The starting design is an 88-residue helical minibinder set against an HTH arsR-type domain-containing protein.

Target: MQPMEDRLVALHAEVCKAMANPTRLKILDALRQGEQSVQALAKRLKVRKANLSQHLAILRQRGIAATRREGLNIYYRCANPKMLKACEILREVLLEQLAEGGRLMEQASQRPSARRARHSAAATMAAASEE

Starting binder: SDKEIRRETRKVFKKIAKIAKKALKFIGSKDKEVYDKLYIIYETVKASLKAEDNDVTVEDYADLAINAAKELAEIIANNEELLEFMAQ

Backbone model:
């Protein structure tokens, strides 16, 4: 692998690491609506302002979020809308995986032997509880 | 240990806060772009010193401080008047 490709992979990993946090993913989702102040985000996400500010700074330091100051207020926005699109694609992948898991569980519960075993177990438990 | 890393990281945040505040007072209205960058660093550091239990890992906490220090150092190094002032 070329040295430039090694550096790109490392940078890619750092971006992914910055994104690997539920609070930071919720922040990015909130920023789809446009620029928001730290105070507005804290209220919307129900996160203490100081804790939120740390997460926002992590996103800013990795170039995922950008800032603007107006007086005593700091506003955050998504630096590149492609990052929001990437998050949407990953969410879609997760939803597809969950849907597949659900179908496999439904198929397993509909198999005659599995249905018969659960029916027998239910009957046994019902008989035991009569006493 | 995670406790030692957090303790040392807090010391770095405190140093950054002192330096950033001093730089903000010197810059004042002389350069809005530099002031805004310093202000964001200072507010980030203040928030990090006030933060309580959250899902920021010890690694994230340390990286935040290191990156804030690098950002502050670069701002000072690229502004000759500020560099001279801070060197006193």
């Amino acid at each position: 692998m070329q040295p430039m490709e090694d550096r790109l992979v490392a940078l890619h990993a750092e971006v992914c690491k910055a994104m690997a946090n539920p609070t930071r993913l919720k922040i990015l989702d909130a920023l789809r609506q446009g620029e928001q102040s730290v105070q507005a985000l804290a209220k919307r996400l129900k996160v203490r302002k100081a804790n939120l500010s740390q997460h926002l700074a992590i996103l800013r330091q990795r170039g995922i979020a950008a800032t603007r100051r107006e007086g005593l207020n700091i506003y955050y926005r998504c630096a590149n809308p492609k990052m929001l699109k990437a998050c949407e694609i990953l969410r879609e992948v997760l939803l597809e995986q969950l849907a597949e898991g659900g179908r496999l569980m439904e198929q397993a519960s509909q198999r005659p032997s599995a249905r018969r075993a659960r029916h027998s177990a239910a009957a046994t438990m019902a008989a035991a509880s009569e006493e | 240990s995670d406790k030692e890393i957090r303790r040392e990281t807090r010391k770095v945040f405190k140093k950054i806060a002192k330096i950033a505040k001093k730089a903000l007072k010197f810059i004042g209205s002389k350069d809005k772009e530099v002031y805004d960058k310093l202000y964001i660093i200072y507010e980030t550091v203040k928030a990090s010193l006030k933060a309580e239990d959250n899902d920021v890992t010890v690694e994230d906490y340390a990286d935040l401080a290191i990156n804030a220090a690098k950002e502050l150092a670069e701002i000072i190094a690229n502004n000759e008047e500020l560099l001279e002032f801070m060197a006193q």

All structures and binding effects here are computed, not measured. The binder's helix 2 rests Y35, Y39 and I40 on a target surface that includes the strand residues T67, R69 and I74. The following loop lies against the target's N51, Q54 and H55, and helix 3 crosses its A57, I58 and Q61. Around these patches, the binder's D36, E52, D60, D63 and E71 form salt bridges with the target's R69, R48, R24, K17 and R60, respectively.

## Variant 1

D36->Q/T44->Y comes out behind the starting parent in the prediction. Glutamine still leans on the target's R69 but gives up the salt bridge, while tyrosine stays on target A57 and adds a hydrogen bond to Q61. The lost charge pair may outweigh that bond, though the added bulk could also be responsible.

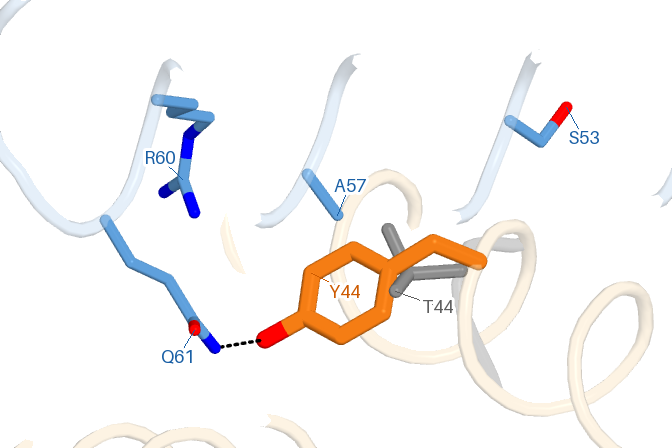
T44->Y near target S53, A57, R60 and Q61, with the old side chain gray, the new one orange and target residues blue. Dashes in these pictures mark polar contacts in a single prediction; the description keeps to bonds found in a majority of the models.

## Variant 2

K32->W/D60->W is predicted to diminish binding sharply. In the parent, K32 sits near the like-charged target R69, and D60 pairs with target R24 while touching I58. The variant cannot be placed reliably, so blaming the lost acid is only an inference.

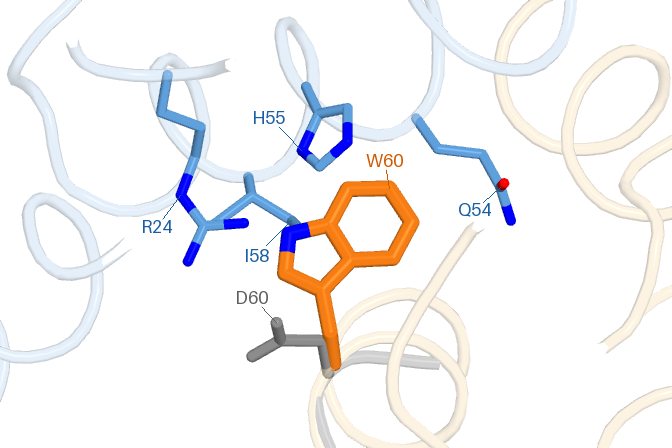
D60->W, laid onto the parent's pose, beside target R24, Q54, H55 and I58.

## Variant 3

With E52->F/E71->G, the design falls far behind in the prediction. The swaps remove the acids paired with the target's R48 and R60, and glycine may also loosen helix 3. No dependable arrangement emerges to show what the new residues do.

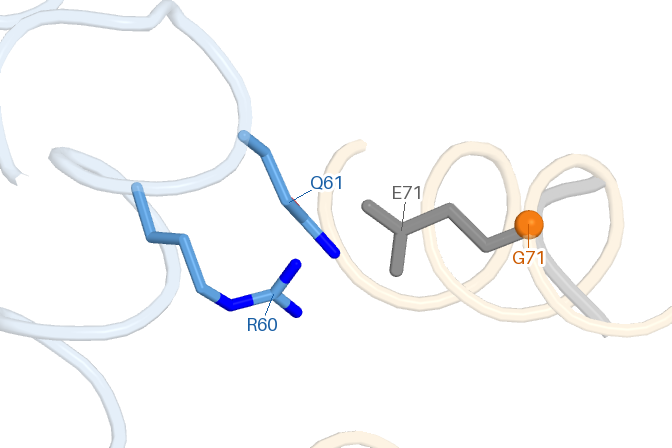
E71->G, superimposed on the parent's pose, with target R60 and Q61.

## Variant 4

S48->T/L64->N leaves predicted binding about level, and the parent stays. Threonine touches target Q54 as serine did. Asparagine trades leucine's packing against target Q54 and A57, and its backbone bond to Q61, for a hydrogen bond to the Q54 backbone. That bond may offset the losses, which include some packing along helix 2.

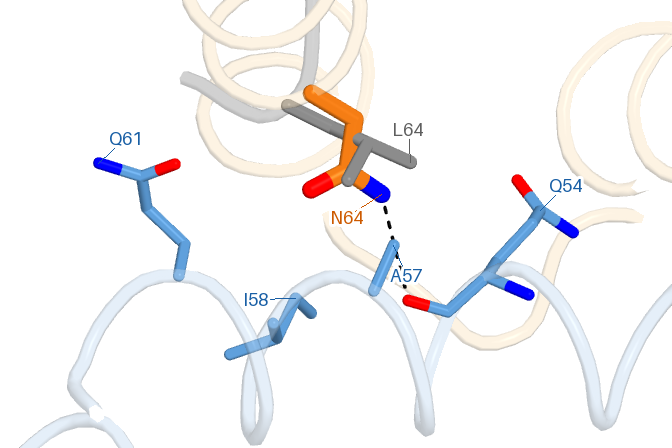
L64->N among target Q54, A57, I58 and Q61.

## Variant 5

The prediction puts E59->I/D63->A far behind. Binder position 59 has no lasting target contact before or after, while alanine at 63 loses the salt bridge to target K17 and only grazes Q61. Shedding negative charge near so basic a surface is a plausible cause, but neither swap is isolated.

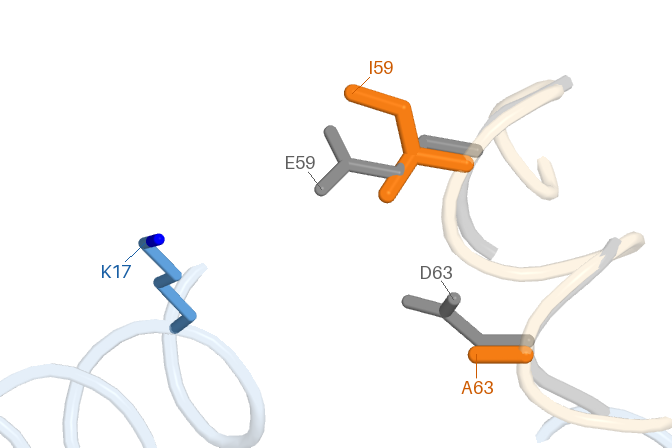
D63->A and E59->I, shown with target K17.

## Variant 6

N54->Y/V56->Y is expected to diminish binding greatly. Binder position 54 loses its hydrogen bond and packing with target N51, while the tyrosine at 56 retains valine's partners, target Q54 and H55. Perhaps the loop accommodates these large rings poorly.

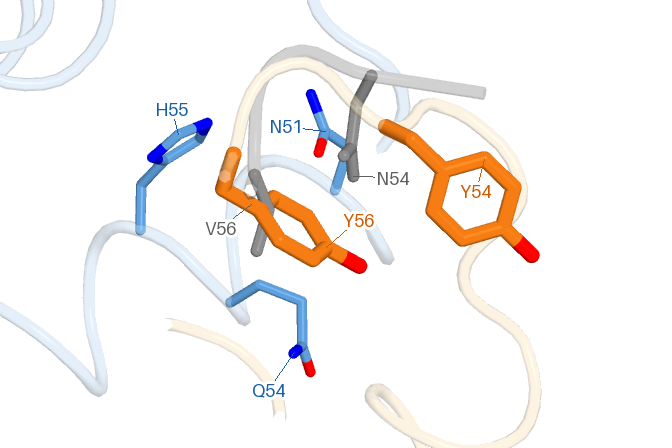
V56->Y and N54->Y beside target N51, Q54 and H55.

## Variant 7

L64->Q/E71->N lands far behind the parent in the prediction. The swaps replace the leucine lying on target Q54 and A57 and the acid paired with target R60, and the resulting placement is too uncertain to read. Since variant 4 tolerates an amide at binder position 64, suspicion leans toward the loss of E71.

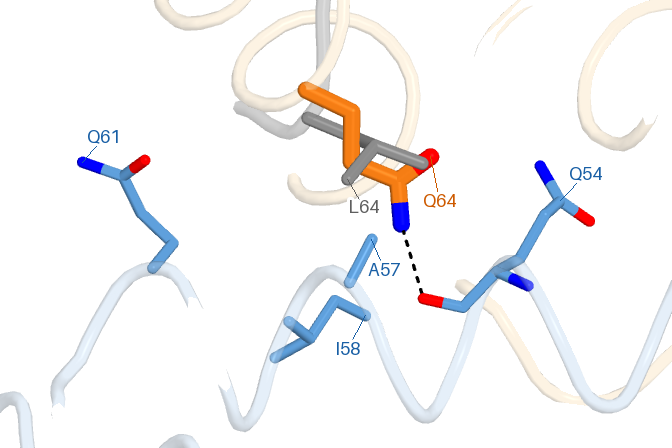
L64->Q with target Q54, A57, I58 and Q61.

## Variant 8

Y39->F/V56->I is predicted to boost binding and becomes the parent. Phenylalanine keeps the ring against target R69, L72 and I74, giving up tyrosine's hydrogen bond to the L72 backbone. Isoleucine holds on to target Q54 and H55 and also reaches I58. The extra nonpolar contact could explain the gain, although either swap may contribute.

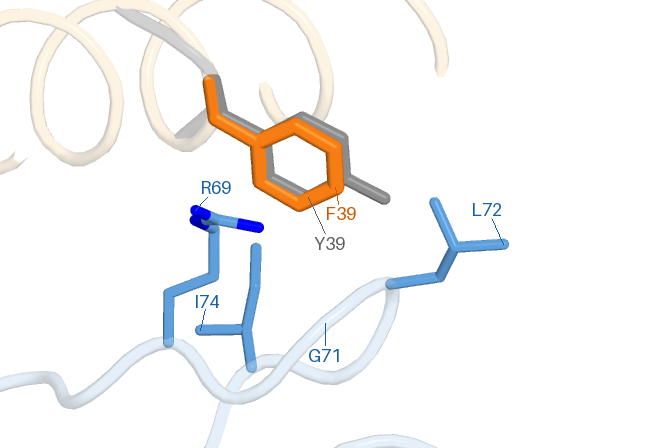
Y39->F beside target R69, G71, L72 and I74.

## Variant 9

D36->N/A51->Q comes out behind the new parent in the prediction. The salt bridge to target R69 becomes a hydrogen bond, and glutamine abandons alanine's seat on target A50, N51 and Q54. Together with variant 1, this suggests that the charge on binder D36 matters, though each case includes another swap.

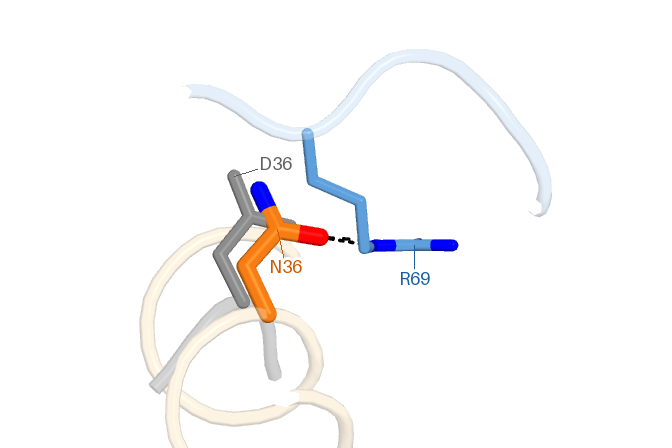
D36->N next to target R69.

## Variant 10

D60->E/A69->G comes out ahead in the prediction, and both swaps carry forward. The longer acid keeps the same partners, target R24 and I58, while binder position 69 remains without steady contact. Nearby, binder L64 gains target I58, though S48 and I56 lose some packing. These small shifts do not clearly explain the gain.

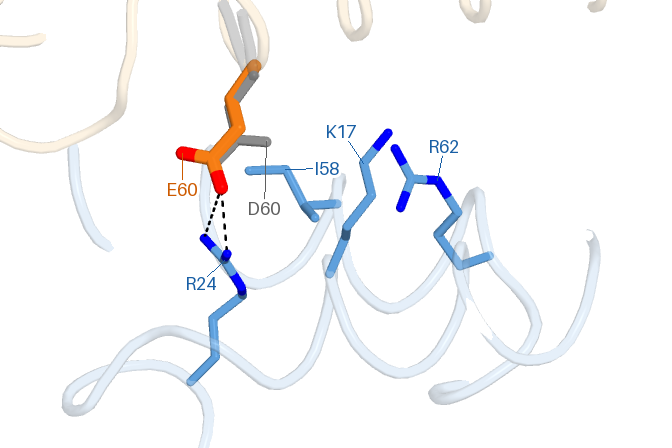
D60->E with target K17, R24, I58 and R62.

## Variant 11

F39->I/L64->H is predicted to diminish binding severely. Isoleucine keeps target R69 but misses L72 and I74, which the ring covered. Histidine stays on target A57 and retains the backbone bond to Q61, yet leaves Q54 and I58. Thinner packing on both helices probably accounts for the drop.

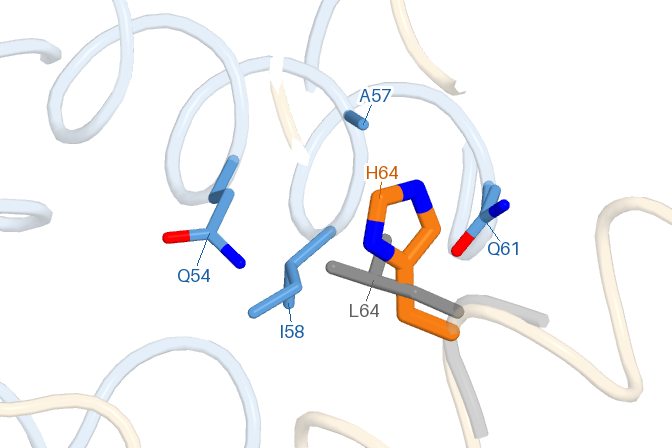
L64->H among target Q54, A57, I58 and Q61.

## Variant 12

Predicted binding is essentially unchanged by E52->N/D63->L, so the parent stands. Asparagine replaces the salt bridge to target R48 with hydrogen bonds to R48 and N51. Binder D63, which in this parent pairs with target R62, gives way to a leucine that merely brushes Q61 and R62. Both charges seem dispensable here, perhaps because new hydrogen bonds from the loop compensate.

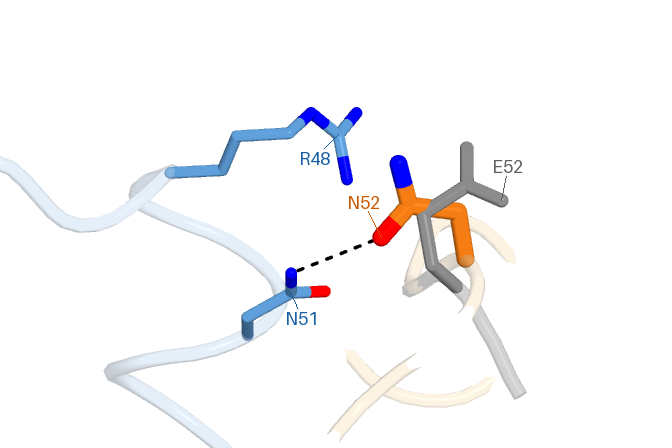
E52->N beside target R48 and N51.

## Variant 13

F39->Q/D55->Q falls behind in the prediction. Without its ring, binder position 39 again loses target L72 and I74, and its neighbors Y35 and I40 shed packing too. In the loop, glutamine keeps target N51 but loses aspartate's hydrogen bond and packing with H55. Either loss could be responsible.

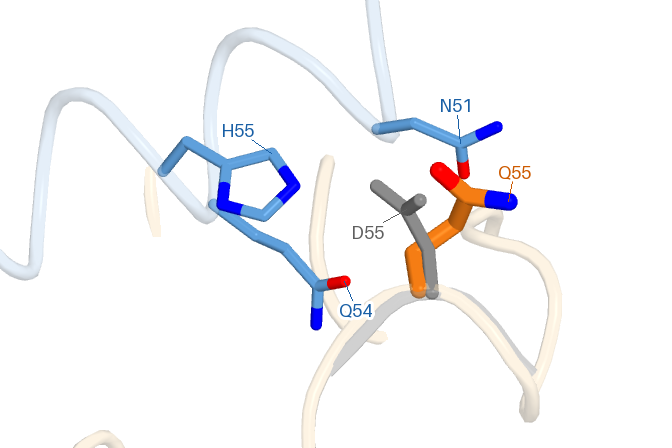
D55->Q near target N51, Q54 and H55.

## Variant 14

A20->L/S48->N roughly ties with the parent in the prediction and is not kept. Binder position 20, on helix 1, has no steady target contact either way. Asparagine preserves serine's hydrogen bond to target Q54 and adds packing there, but binder A51 loses its contacts, possibly canceling any benefit.

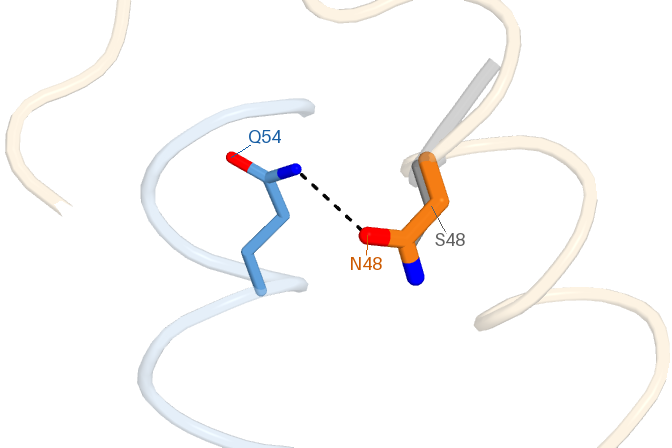
S48->N next to target Q54.

## Variant 15

I40->D/E60->D is predicted to diminish binding. Aspartate at 40 stays against target R60 and T67, even hydrogen-bonding to T67, but loses I74; partly burying a charge there may be costly. The other swap keeps its contacts with target R24 and I58, yet undoes part of variant 10 and may share the blame.

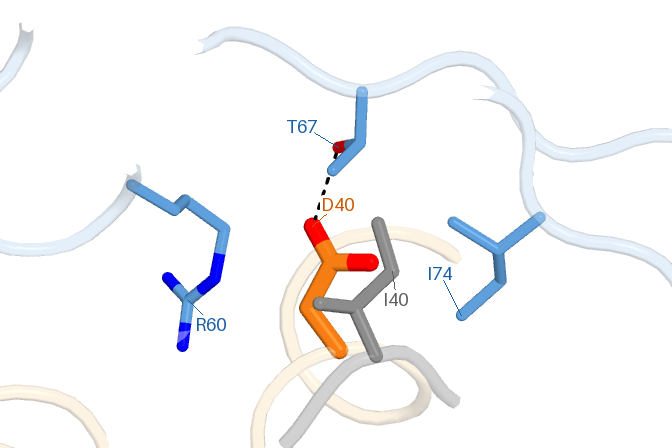
I40->D with target R60, T67 and I74.

## Variant 16

N54->S/A68->S moves ahead in the prediction and is kept. Binder N54 has no steady partner in this parent, whereas serine hydrogen-bonds to target Q54. Serine at 68 turns a glancing contact with target Q61 into a hydrogen bond. Binder D53 also gains a salt bridge to target R48, and D55 a hydrogen bond to target T23, so a richer polar network is the likely explanation.

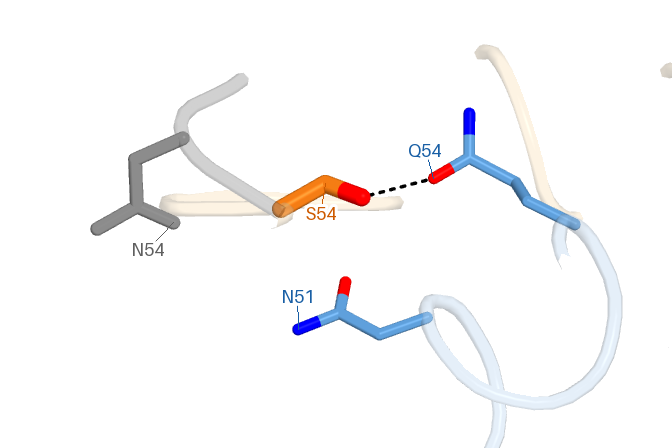
N54->S beside target N51 and Q54.

## The resulting design

Variant 16 is the best overall, far ahead of the start in the prediction and with a confidently modelled interface. It carries Y39->F/N54->S/V56->I/D60->E/A68->S/A69->G.

Final binder: SDKEIRRETRKVFKKIAKIAKKALKFIGSKDKEVYDKLFIIYETVKASLKAEDSDITVEEYADLAINSGKELAEIIANNEELLEFMAQ

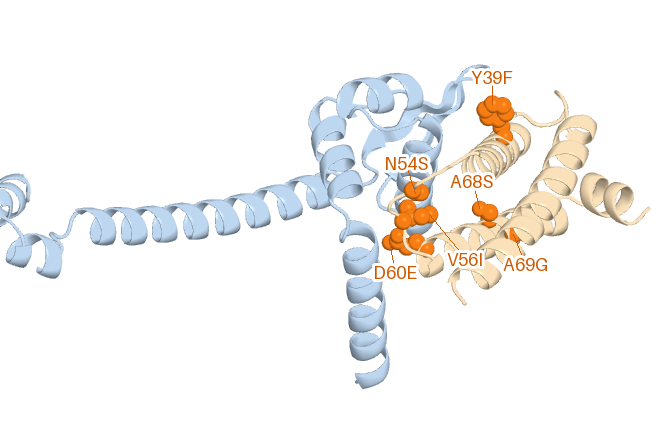
The whole final complex, with the target pale blue, the binder pale orange and side chains that differ from the start as orange spheres.

## What this target wants

The predictions favor nonpolar packing bordered by acids and small hydrogen-bonding groups. Because the swaps come in pairs, each positional preference is an inference.

For packing, they favor phenylalanine at binder position 39 and isoleucine at 40 around target I74, with isoleucine at 56 and leucine at 64 around target Q54 and I58, although asparagine is tolerated at 64. Acids at binder positions 36, 60 and 71 suit the target's R69, R24 and R60, with glutamate apparently preferred at 60. Serines at binder positions 54 and 68 engage target Q54 and Q61, while binder D55 bonds to target T23 and H55.

Binder position 48 accepts several small polar residues, and the charges at 52 and 63 are replaceable in at least one combination. The predictions argue against putting aromatic bulk in the loop, enlarging binder A51, removing the ring at 39, charging position 40, or neutralizing the acids at 36, 60 and 71.